Mutating a nanobody against a Flavobacterium DUF4488 protein

The starting design is a 124-residue nanobody directed at a DUF4488 domain-containing protein from Flavobacterium. All structures and binding outcomes here come from computation, not experiment.

Target sequence, possibly a single domain: MKKNIPFLLLFFICSVLPPINAQSNIKNKTNLLEGIWLFKGQKTSDKPEMGFVPMNTGVLKIISSDGKFTNFTPNPYKIIIGTDGIGHIESDSIYIESVKHSVIPSLIGKDNRLIYKLRDNFLYLKFFLEKNALNQDVNIWIEEVWEKAQMPHQYFSETIK

Starting nanobody: QVQLQESGGGLVQAGGSLRLSCTVSGRTFSNDLLGWFRQAAGKGREFVAAMRWDGSSTYHTDSVKGRFTISKDSAKNTMYLQMNSLKPEDTAVYYCAHMKLLGPYAVHLPILNWGQGTQVTVSS

Co-folded model of the target and the binder:
Amino acid sequence: MKKNIPFLLLFFICSVLPPINAQSNIKNKTNLLEGIWLFKGQKTSDKPEMGFVPMNTGVLKIISSDGKFTNFTPNPYKIIIGTDGIGHIESDSIYIESVKHSVIPSLIGKDNRLIYKLRDNFLYLKFFLEKNALNQDVNIWIEEVWEKAQMPHQYFSETIK
Amino acid sequence: QVQLQESGGGLVQAGGSLRLSCTVSGRTFSNDLLGWFRQAAGKGREFVAAMRWDGSSTYHTDSVKGRFTISKDSAKNTMYLQMNSLKPEDTAVYYCAHMKLLGPYAVHLPILNWGQGTQVTVSS
């Protein structure tokens, strides 16, 4: 009886399950974009001669470690969320944002496919825009530049005794 | 902070007209955008119409183009939405909004403040 149920058969059944480490590697790629990002400006495909146009708008993007994203503009009186949802990295160059709530109705329920590039403290997001926030047809490529919030040069820590 | 107060909502039969008002108080800038959103029951807020505060541009969503006209009276600091040829699908709470227009493509439309809303009901 003991010799007729080899330890190998139990290992074969267990070996068909995917390892936990593969799932954590996917989450590590999603964490690449984690941070608080300040919108710096954009360039557009219909005006290539303009190049990058700096825009001091105060728009922020928060991407959390679980992939939730939130776009908003703070002001001294109140904060109103513009767009939020779930994002994930699909490849080394593609970031997908699945919009759950937005003041831009045409974005809701769509997966926004963003070409991304990280360089130093900057995130570049390129996407095709069919309709703007005012529901006008525009049909252009937009490349946005976002700057990551920096850690302070000096943190004070709890002293361990 | 810019304060916004709507008025002029009500009940109207299909084909009728209403004029909404939004009184604006507080400091605005030339690149500010003021406009109207609406929210039907069970739905999110959707853009209806907007104008630059300096009067240089107006914007309308396709479903209201030709029927709704946005305007302002600078002396009264009041923005208007003239709604003609009203349809039952125009039934919603209408909100005045203060926004920043961030370039010609408005990819990010920061909403700085909302009014309280005014109900418009269009009966068939």
């Amino acid at each position: 009886m003991k010799k007729n149920i080899p330890f190998l058969l139990l290992f074969f059944i267990c070996s068909v399950l995917p390892p936990i480490n593969a799932q954590s590697n996917i989450k590590n790629k999603t964490n690449l974009l984690e941070g608080i990002w300040l919108f710096k400006g954009q360039k557009t495909s219909d005006k290539p001669e303009m190049g990058f146009v700096p825009m001091n708008t105060g728009v922020l993007k928060i991407i959390s470690s679980d992939g939730k994203f939130t776009n908003f503009t703070p002001n001294p009186y109140k904060i109103i969320i513009g767009t939020d949802g779930i994002g994930h990295i699909e490849s080394d160059s593609i970031y997908i944002e699945s919009v759950k709530h937005s003041v831009i109705p045409s974005l809701i329920g769509k997966d926004n496919r963003l070409i991304y590039k990280l360089r130093d403290n900057f995130l570049y997001l390129k996407f095709f825009l069919e309709k703007n926030a005012l529901n006008q047809d525009v049909n252009i490529w937009i490349e946005e530049v976002w700057e990551k919030a920096q850690m302070p040069h000096q943190y004070f820590s709890e002293t361990i005794k | 902070q810019v304060q916004l107060q709507e008025s002029g909502g009500g009940l109207v039969q299909a084909g009728g007209s209403l004029r909404l008002s939004c009184t604006v108080s507080g400091r605005t800038f030339s690149n500010d955008l003021l406009g109207w959103f609406r929210q039907a029951a069970g739905k999110g807020r959707e853009f209806v119409a907007a104008m630059r505060w300096d009067g240089s541009s107006t914007y309308h969503t396709d479903s209201v183009k030709g029927r709704f006209t946005i305007s302002k009276d600078s002396a009264k600091n009041t923005m208007y939405l003239q709604m003609n040829s009203l349809k039952p699908e125009d039934t919603a709470v209408y909100y005045c909004a203060h926004m920043k227009l961030l370039g010609p493509y408005a990819v990010h439309l920061p909403i700085l403040n909302w009014g309280q809303g005014t109900q418009v009901t269009v009966s068939s």

Numbering is sequential along each chain, not by an antibody scheme. The binder sits mainly on its CDR3 loop, which runs from Tyr105, beside target Asp46, through His108, against target Phe39 and Trp146, to Ile111, on target Ile80. Binder Leu33 (CDR1), Phe47 (framework) and Tyr59 (CDR2) gather around target Leu134. Each round mutates the reference, meaning the best design so far.

Round 1. Introduced together, p.Leu33Tyr and p.Ala106Gly impair predicted binding. Binder Leu33 lies against target Leu134, and the backbone of CDR3 Ala106 hydrogen-bonds to that of target Ala133. The variant has no reliable placement, and this round cannot separate the two mutations.

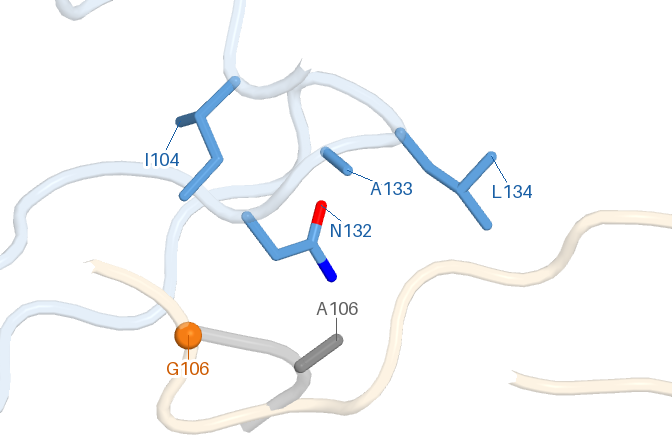
The p.Ala106Gly site near target Asn132, Ala133 and Leu134, with the old side chain gray, the new one orange and target residues blue. Dashes in these pictures mark polar contacts in a single prediction; only those that persist from model to model count as bonds in the text.

Round 2. After p.Pro110Thr, modelled binding moves downward. CDR3 Pro110 rests on target Thr73, whereas the threonine variant cannot be positioned with confidence. Proline restricts the backbone, so this version of the loop may depend on its stiffness.

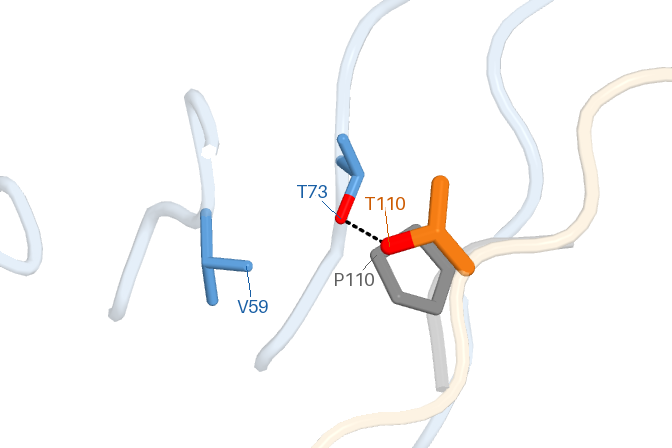
The p.Pro110Thr mutation beside target Val59 and Thr73.

Round 3. Combining p.Leu33Tyr with p.Pro110Thr destabilizes the predicted complex. The original residues touch target Leu134 and Thr73 respectively, and the variant's pose is uncertain. The tyrosine does not rescue the threonine.

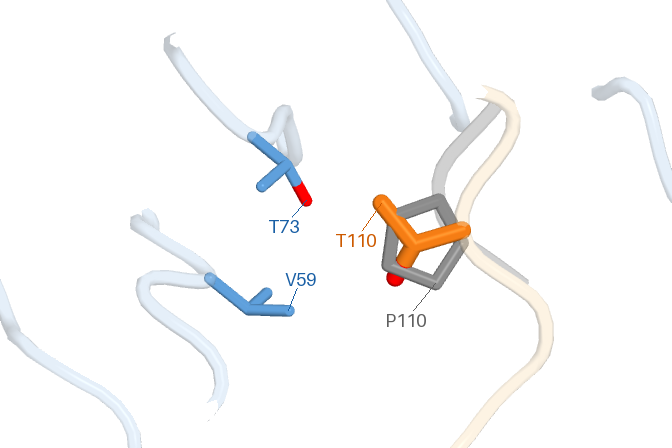
The p.Pro110Thr mutation, laid onto the reference pose, near target Val59 and Thr73.

Round 4. In this binder, p.Tyr105Leu is expected to impair binding. Binder Tyr105 lies across target Thr44, Asp46, Val138 and Ile140 and hydrogen-bonds to Asp46. Leucine offers neither a flat ring nor a polar group, which may be why no trustworthy pose emerges.

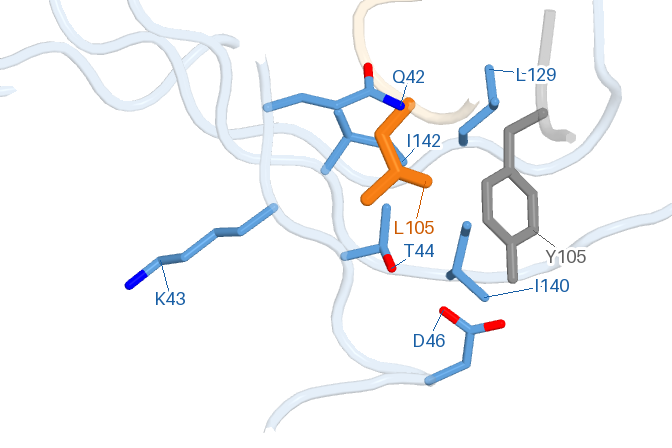
The p.Tyr105Leu mutation, laid onto the reference pose, near target Thr44, Asp46 and Ile140.

Round 5. Predicted binding falls with p.His108Pro. Binder His108 fits among target Phe39, Val59, Glu144 and Trp146, hydrogen-bonding to Glu144. The variant finds no dependable position, plausibly because proline cannot reach into this pocket and also constrains the loop.

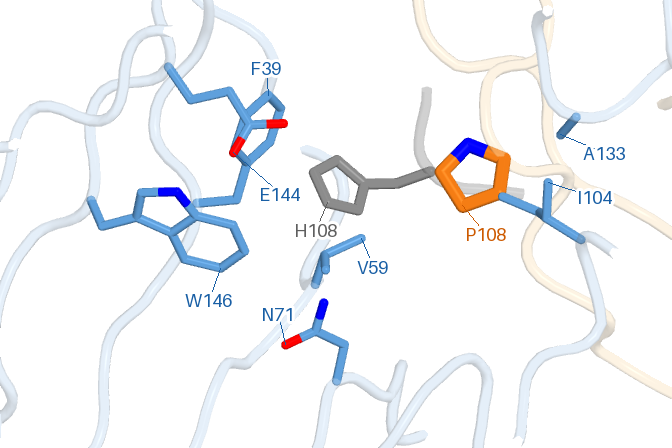
The p.His108Pro mutation, laid onto the reference pose, among target Phe39, Val59, Glu144 and Trp146.

Round 6. The mutation p.His108Asn destabilizes the modelled complex, which again lacks a clear pose. Asparagine could in principle replace the hydrogen bond to target Glu144, but not the ring against Phe39 and Trp146. Polarity alone appears insufficient.

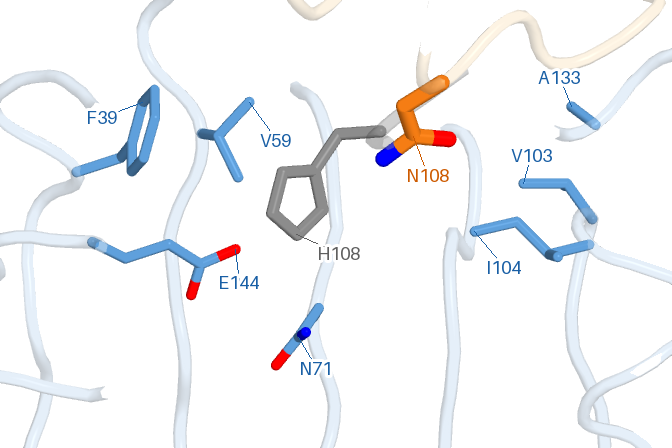
The p.His108Asn mutation near target Phe39, Val59 and Glu144.

Round 7. Introducing p.Val107Pro impairs computed binding. CDR3 Val107 contacts the hydrophobic target residues Phe127 and Ile142, while the variant's placement is unresolved. Proline may distort the loop between Ala106 and His108, both of which touch the target.

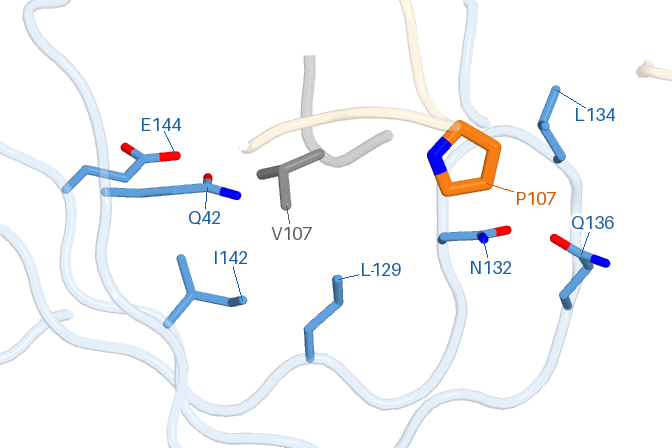
The p.Val107Pro mutation, laid onto the reference pose, near target Leu129, Ile142 and Glu144.

Round 8. With p.Gly103Asp and p.Pro110Thr together, predicted binding moves upward, and this variant becomes the reference. CDR3 Gly103 only grazes target Met55, whereas Asp103 packs against it, and Thr110 retains the contact with target Thr73. Binder Tyr105 gains hydrogen bonds to target Thr44 and Asn132, as does binder Asp62 to target Asn135. Binder Tyr105, Ile111 and Asn113 release target Val138, Ile80 and Lys78 respectively. Since threonine alone fared worse, the aspartate probably helps, on its own or by letting the loop accommodate Thr110.

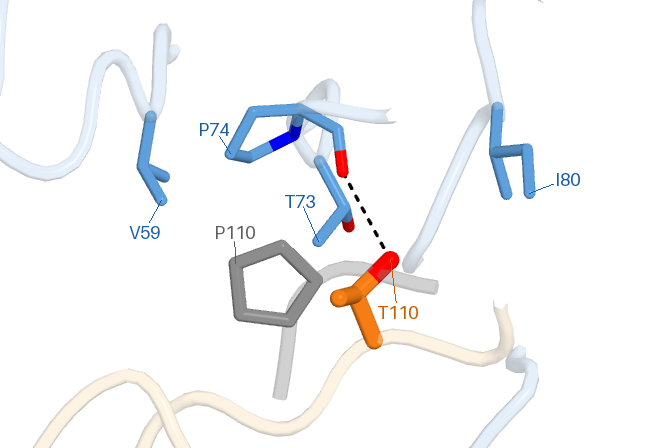
The p.Pro110Thr mutation among target Val59, Thr73, Pro74 and Ile80.

Round 9. The mutation p.His108Phe stabilizes the predicted complex and is carried forward. Phenylalanine gives up the hydrogen bond to target Glu144 but stays against Phe39, Val59 and Trp146, and binder Pro104 now meets target Met55. Taken with the proline and asparagine results, this suggests that the largely hydrophobic pocket values an aromatic ring above a polar partner.

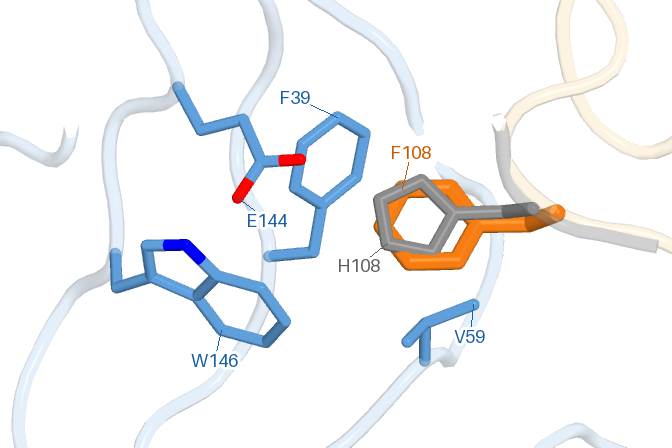
The p.His108Phe mutation among target Phe39, Val59, Glu144 and Trp146.

Round 10. Introduced alone, p.Leu33Tyr severely impairs predicted binding. Binder Leu33 now just brushes target Leu134, yet the tyrosine variant has no credible pose. So light a contact explains little, though there may be no room for a bulkier side chain. All the variants with this mutation have fared worse.

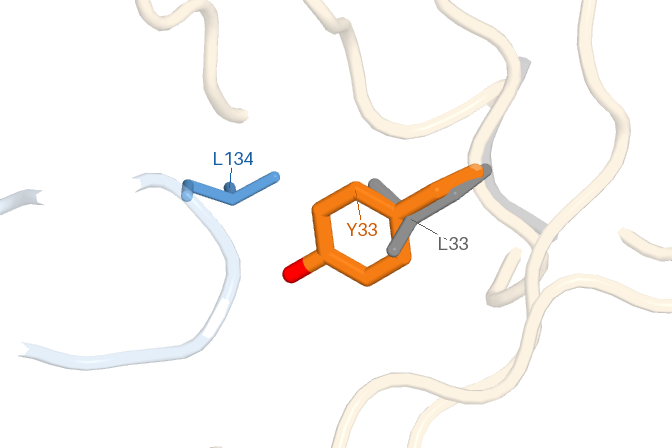
The p.Leu33Tyr mutation beside target Leu134.

Round 11. After p.Ala106Thr and p.Leu109Asp, modelled binding drops sharply. Binder Ala106 sits against target Asn132 and Leu134 while bonding to the Ala133 backbone, and CDR3 Leu109 covers that same alanine. The variant cannot be placed reliably. Crowding from threonine or a charge on a nonpolar surface could each be responsible.

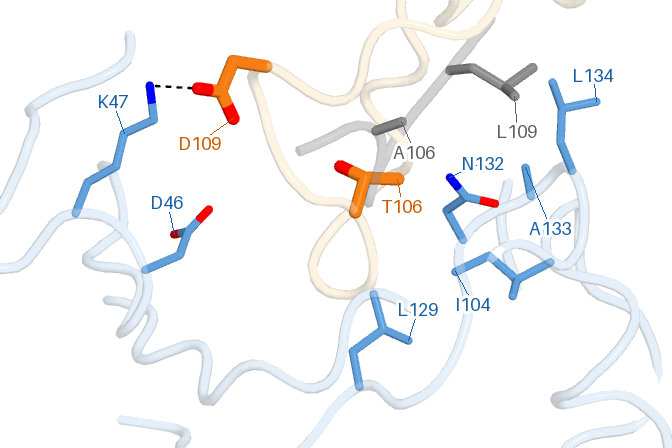
The p.Ala106Thr and p.Leu109Asp mutations near target Asn132, Ala133 and Leu134.

Round 12. The mutation p.Tyr105His leaves predicted stability about unchanged, so the reference keeps tyrosine. Histidine preserves the packing on target Thr44, Asp46 and Ile140, the hydrogen bond to Asp46 and the backbone bond to Asn132. The hydrogen bond to Thr44 disappears, as does binder Pro104's contact with target Met55. Another ring that donates a hydrogen bond seems an adequate substitute.

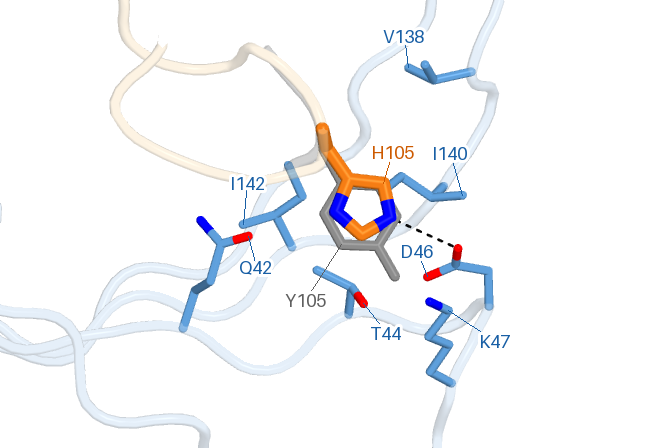
The p.Tyr105His mutation near target Thr44, Asp46 and Ile140.

Round 13. In this binder, p.Tyr105Thr is predicted to impair binding. Threonine keeps target Ile140 and the backbone bond to Asn132, but seems too short to reach Thr44 and Asp46. Binder Leu102 and Thr110 lose target Pro74, and binder Pro104 leaves target Met55. New contacts from binder Phe47 to target Val103 and binder Ile111 to target Ile80 apparently do not compensate.

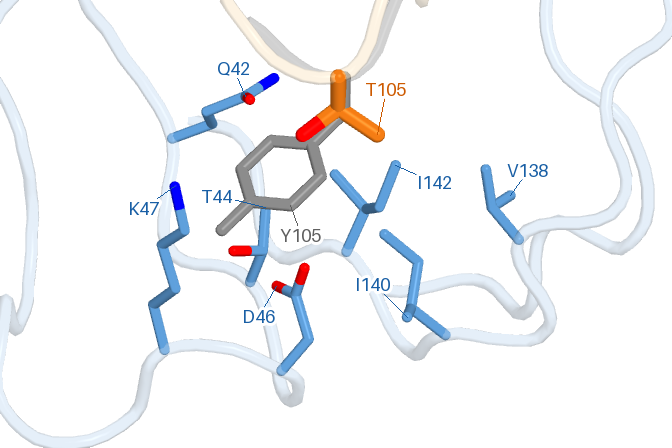
The p.Tyr105Thr mutation near target Thr44, Asp46 and Ile140.

Round 14. Computed binding falls steeply with p.Tyr105Asp. The aspartate forms a salt bridge with target Lys47, but puts a negative charge near target Asp46 and forfeits the tyrosine's contacts. Binder Phe108 also loses target Trp146, and binder Pro104 loses target Met55. Repulsion added to the missing ring probably makes this more costly than threonine.

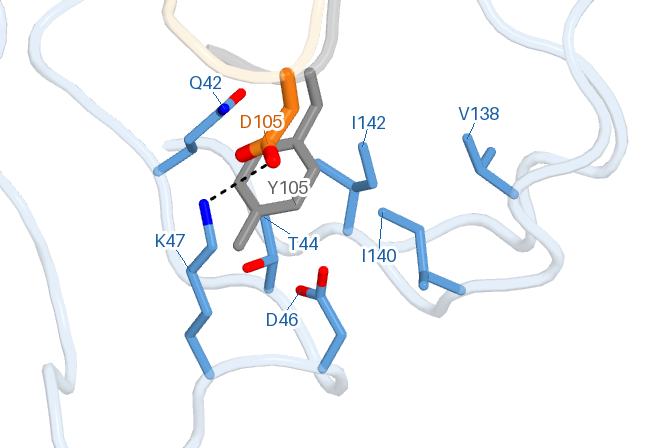
The p.Tyr105Asp mutation near target Asp46, Lys47 and Ile140.

Round 15. The mutation p.Asp103Ser greatly destabilizes the modelled complex. In the current reference, binder Asp103 hydrogen-bonds to target Gln42, while serine makes no lasting contact. Binder Tyr105 loses its bond to target Thr44, and binder Leu101 leaves target Leu134. Aspartate may help position the loop in a way that the smaller, neutral glycine and serine cannot.

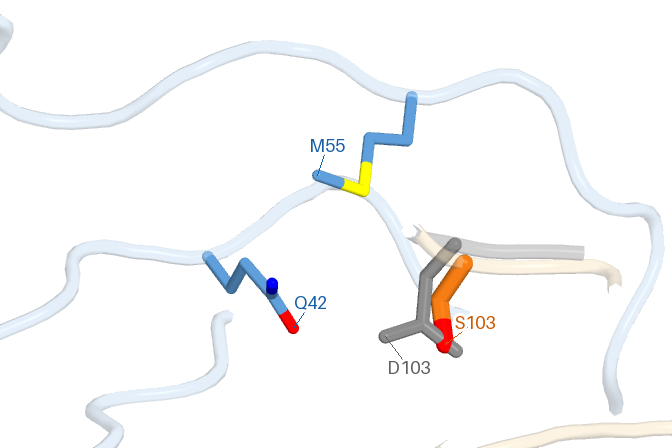
The p.Asp103Ser mutation near target Gln42 and Met55.

Round 16. Introduced together, p.Ala106Leu and p.Leu109Ile strongly impair predicted binding. Local contacts survive: Leu106 keeps target Asn132, Ala133 and Leu134, and Ile109 adds Leu134 to Ala133. Elsewhere, binder Asp62 loses a salt bridge to target Lys131, and binder Leu101 and Leu102 leave target Leu134 and Pro74. Extra bulk or altered branching may shift the binder, but neither mutation is tested alone.

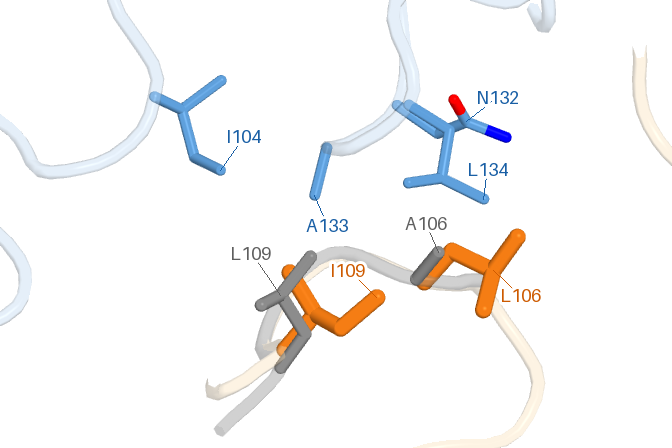
The p.Ala106Leu and p.Leu109Ile mutations near target Asn132, Ala133 and Leu134.

Round 17. After p.Arg52Asp, predicted binding moves upward, and the mutation joins the reference. Neither arginine nor aspartate at this CDR2 position touches the target consistently, so contacts do not explain the gain. An indirect effect of reversing the charge is possible.

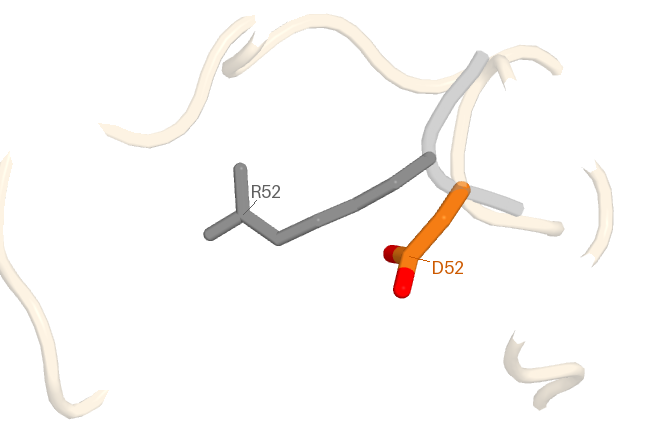
The p.Arg52Asp mutation, with no target residue close enough to draw.

Round 18. On its own, p.Ala106Gly stabilizes the predicted complex and is kept. Glycine sheds the packing on target Asn132 and Leu134 but retains the backbone hydrogen bond to Ala133, perhaps letting the chains settle together more easily. This points to p.Leu33Tyr as the likely problem in round 1, although the reference has since changed.

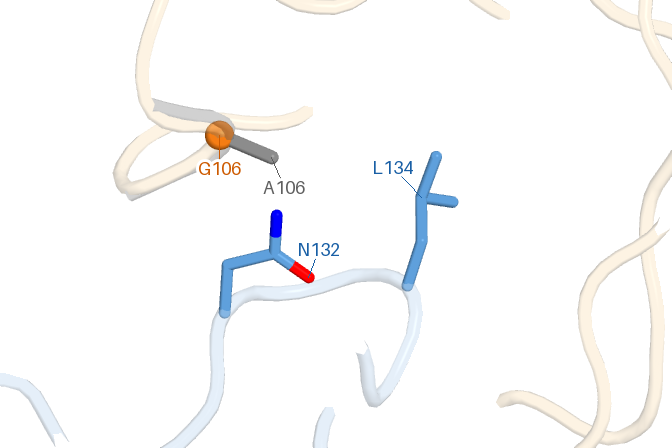
The p.Ala106Gly mutation beside target Asn132 and Leu134.

The best design overall carries p.Arg52Asp, p.Gly103Asp, p.Ala106Gly, p.His108Phe and p.Pro110Thr. It is predicted to bind far better than the start, with a confidently modelled interface.

Final nanobody: QVQLQESGGGLVQAGGSLRLSCTVSGRTFSNDLLGWFRQAAGKGREFVAAMDWDGSSTYHTDSVKGRFTISKDSAKNTMYLQMNSLKPEDTAVYYCAHMKLLDPYGVFLTILNWGQGTQVTVSS

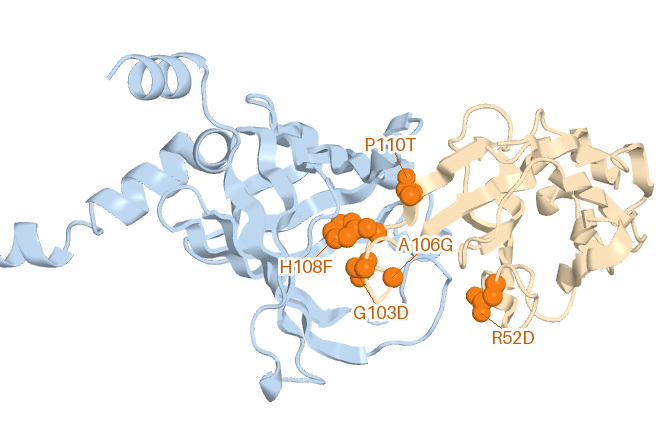
The whole final complex, with the target pale blue, the binder pale orange and side chains that differ from the start as orange spheres.

The predictions favor an interface carried by two aromatic residues in CDR3. Binder position 108 does best with phenylalanine against target Phe39, Val59 and Trp146. Position 105 suits tyrosine or histidine, a ring that can hydrogen-bond to target Asp46. Between them, glycine is preferred at 106, where the backbone pairs with target Ala133. Aspartate is favored at 103, though it has no steady contact in the final model. Alongside it, Thr110 is accepted and hydrogen-bonds to target Thr73, Pro74 and Asn75. Binder Leu33 and Leu109 supply nonpolar cover for target Leu134 and Ala133, and aspartate at 52 is favored for reasons that remain unclear.

The predictions disfavor tyrosine at binder position 33, serine at 103, proline at 107, and losing the ring at 105 or 108, especially for a negative charge beside target Asp46. Larger residues at 106 and replacements for Leu109 also look risky, though they are tested only in pairs.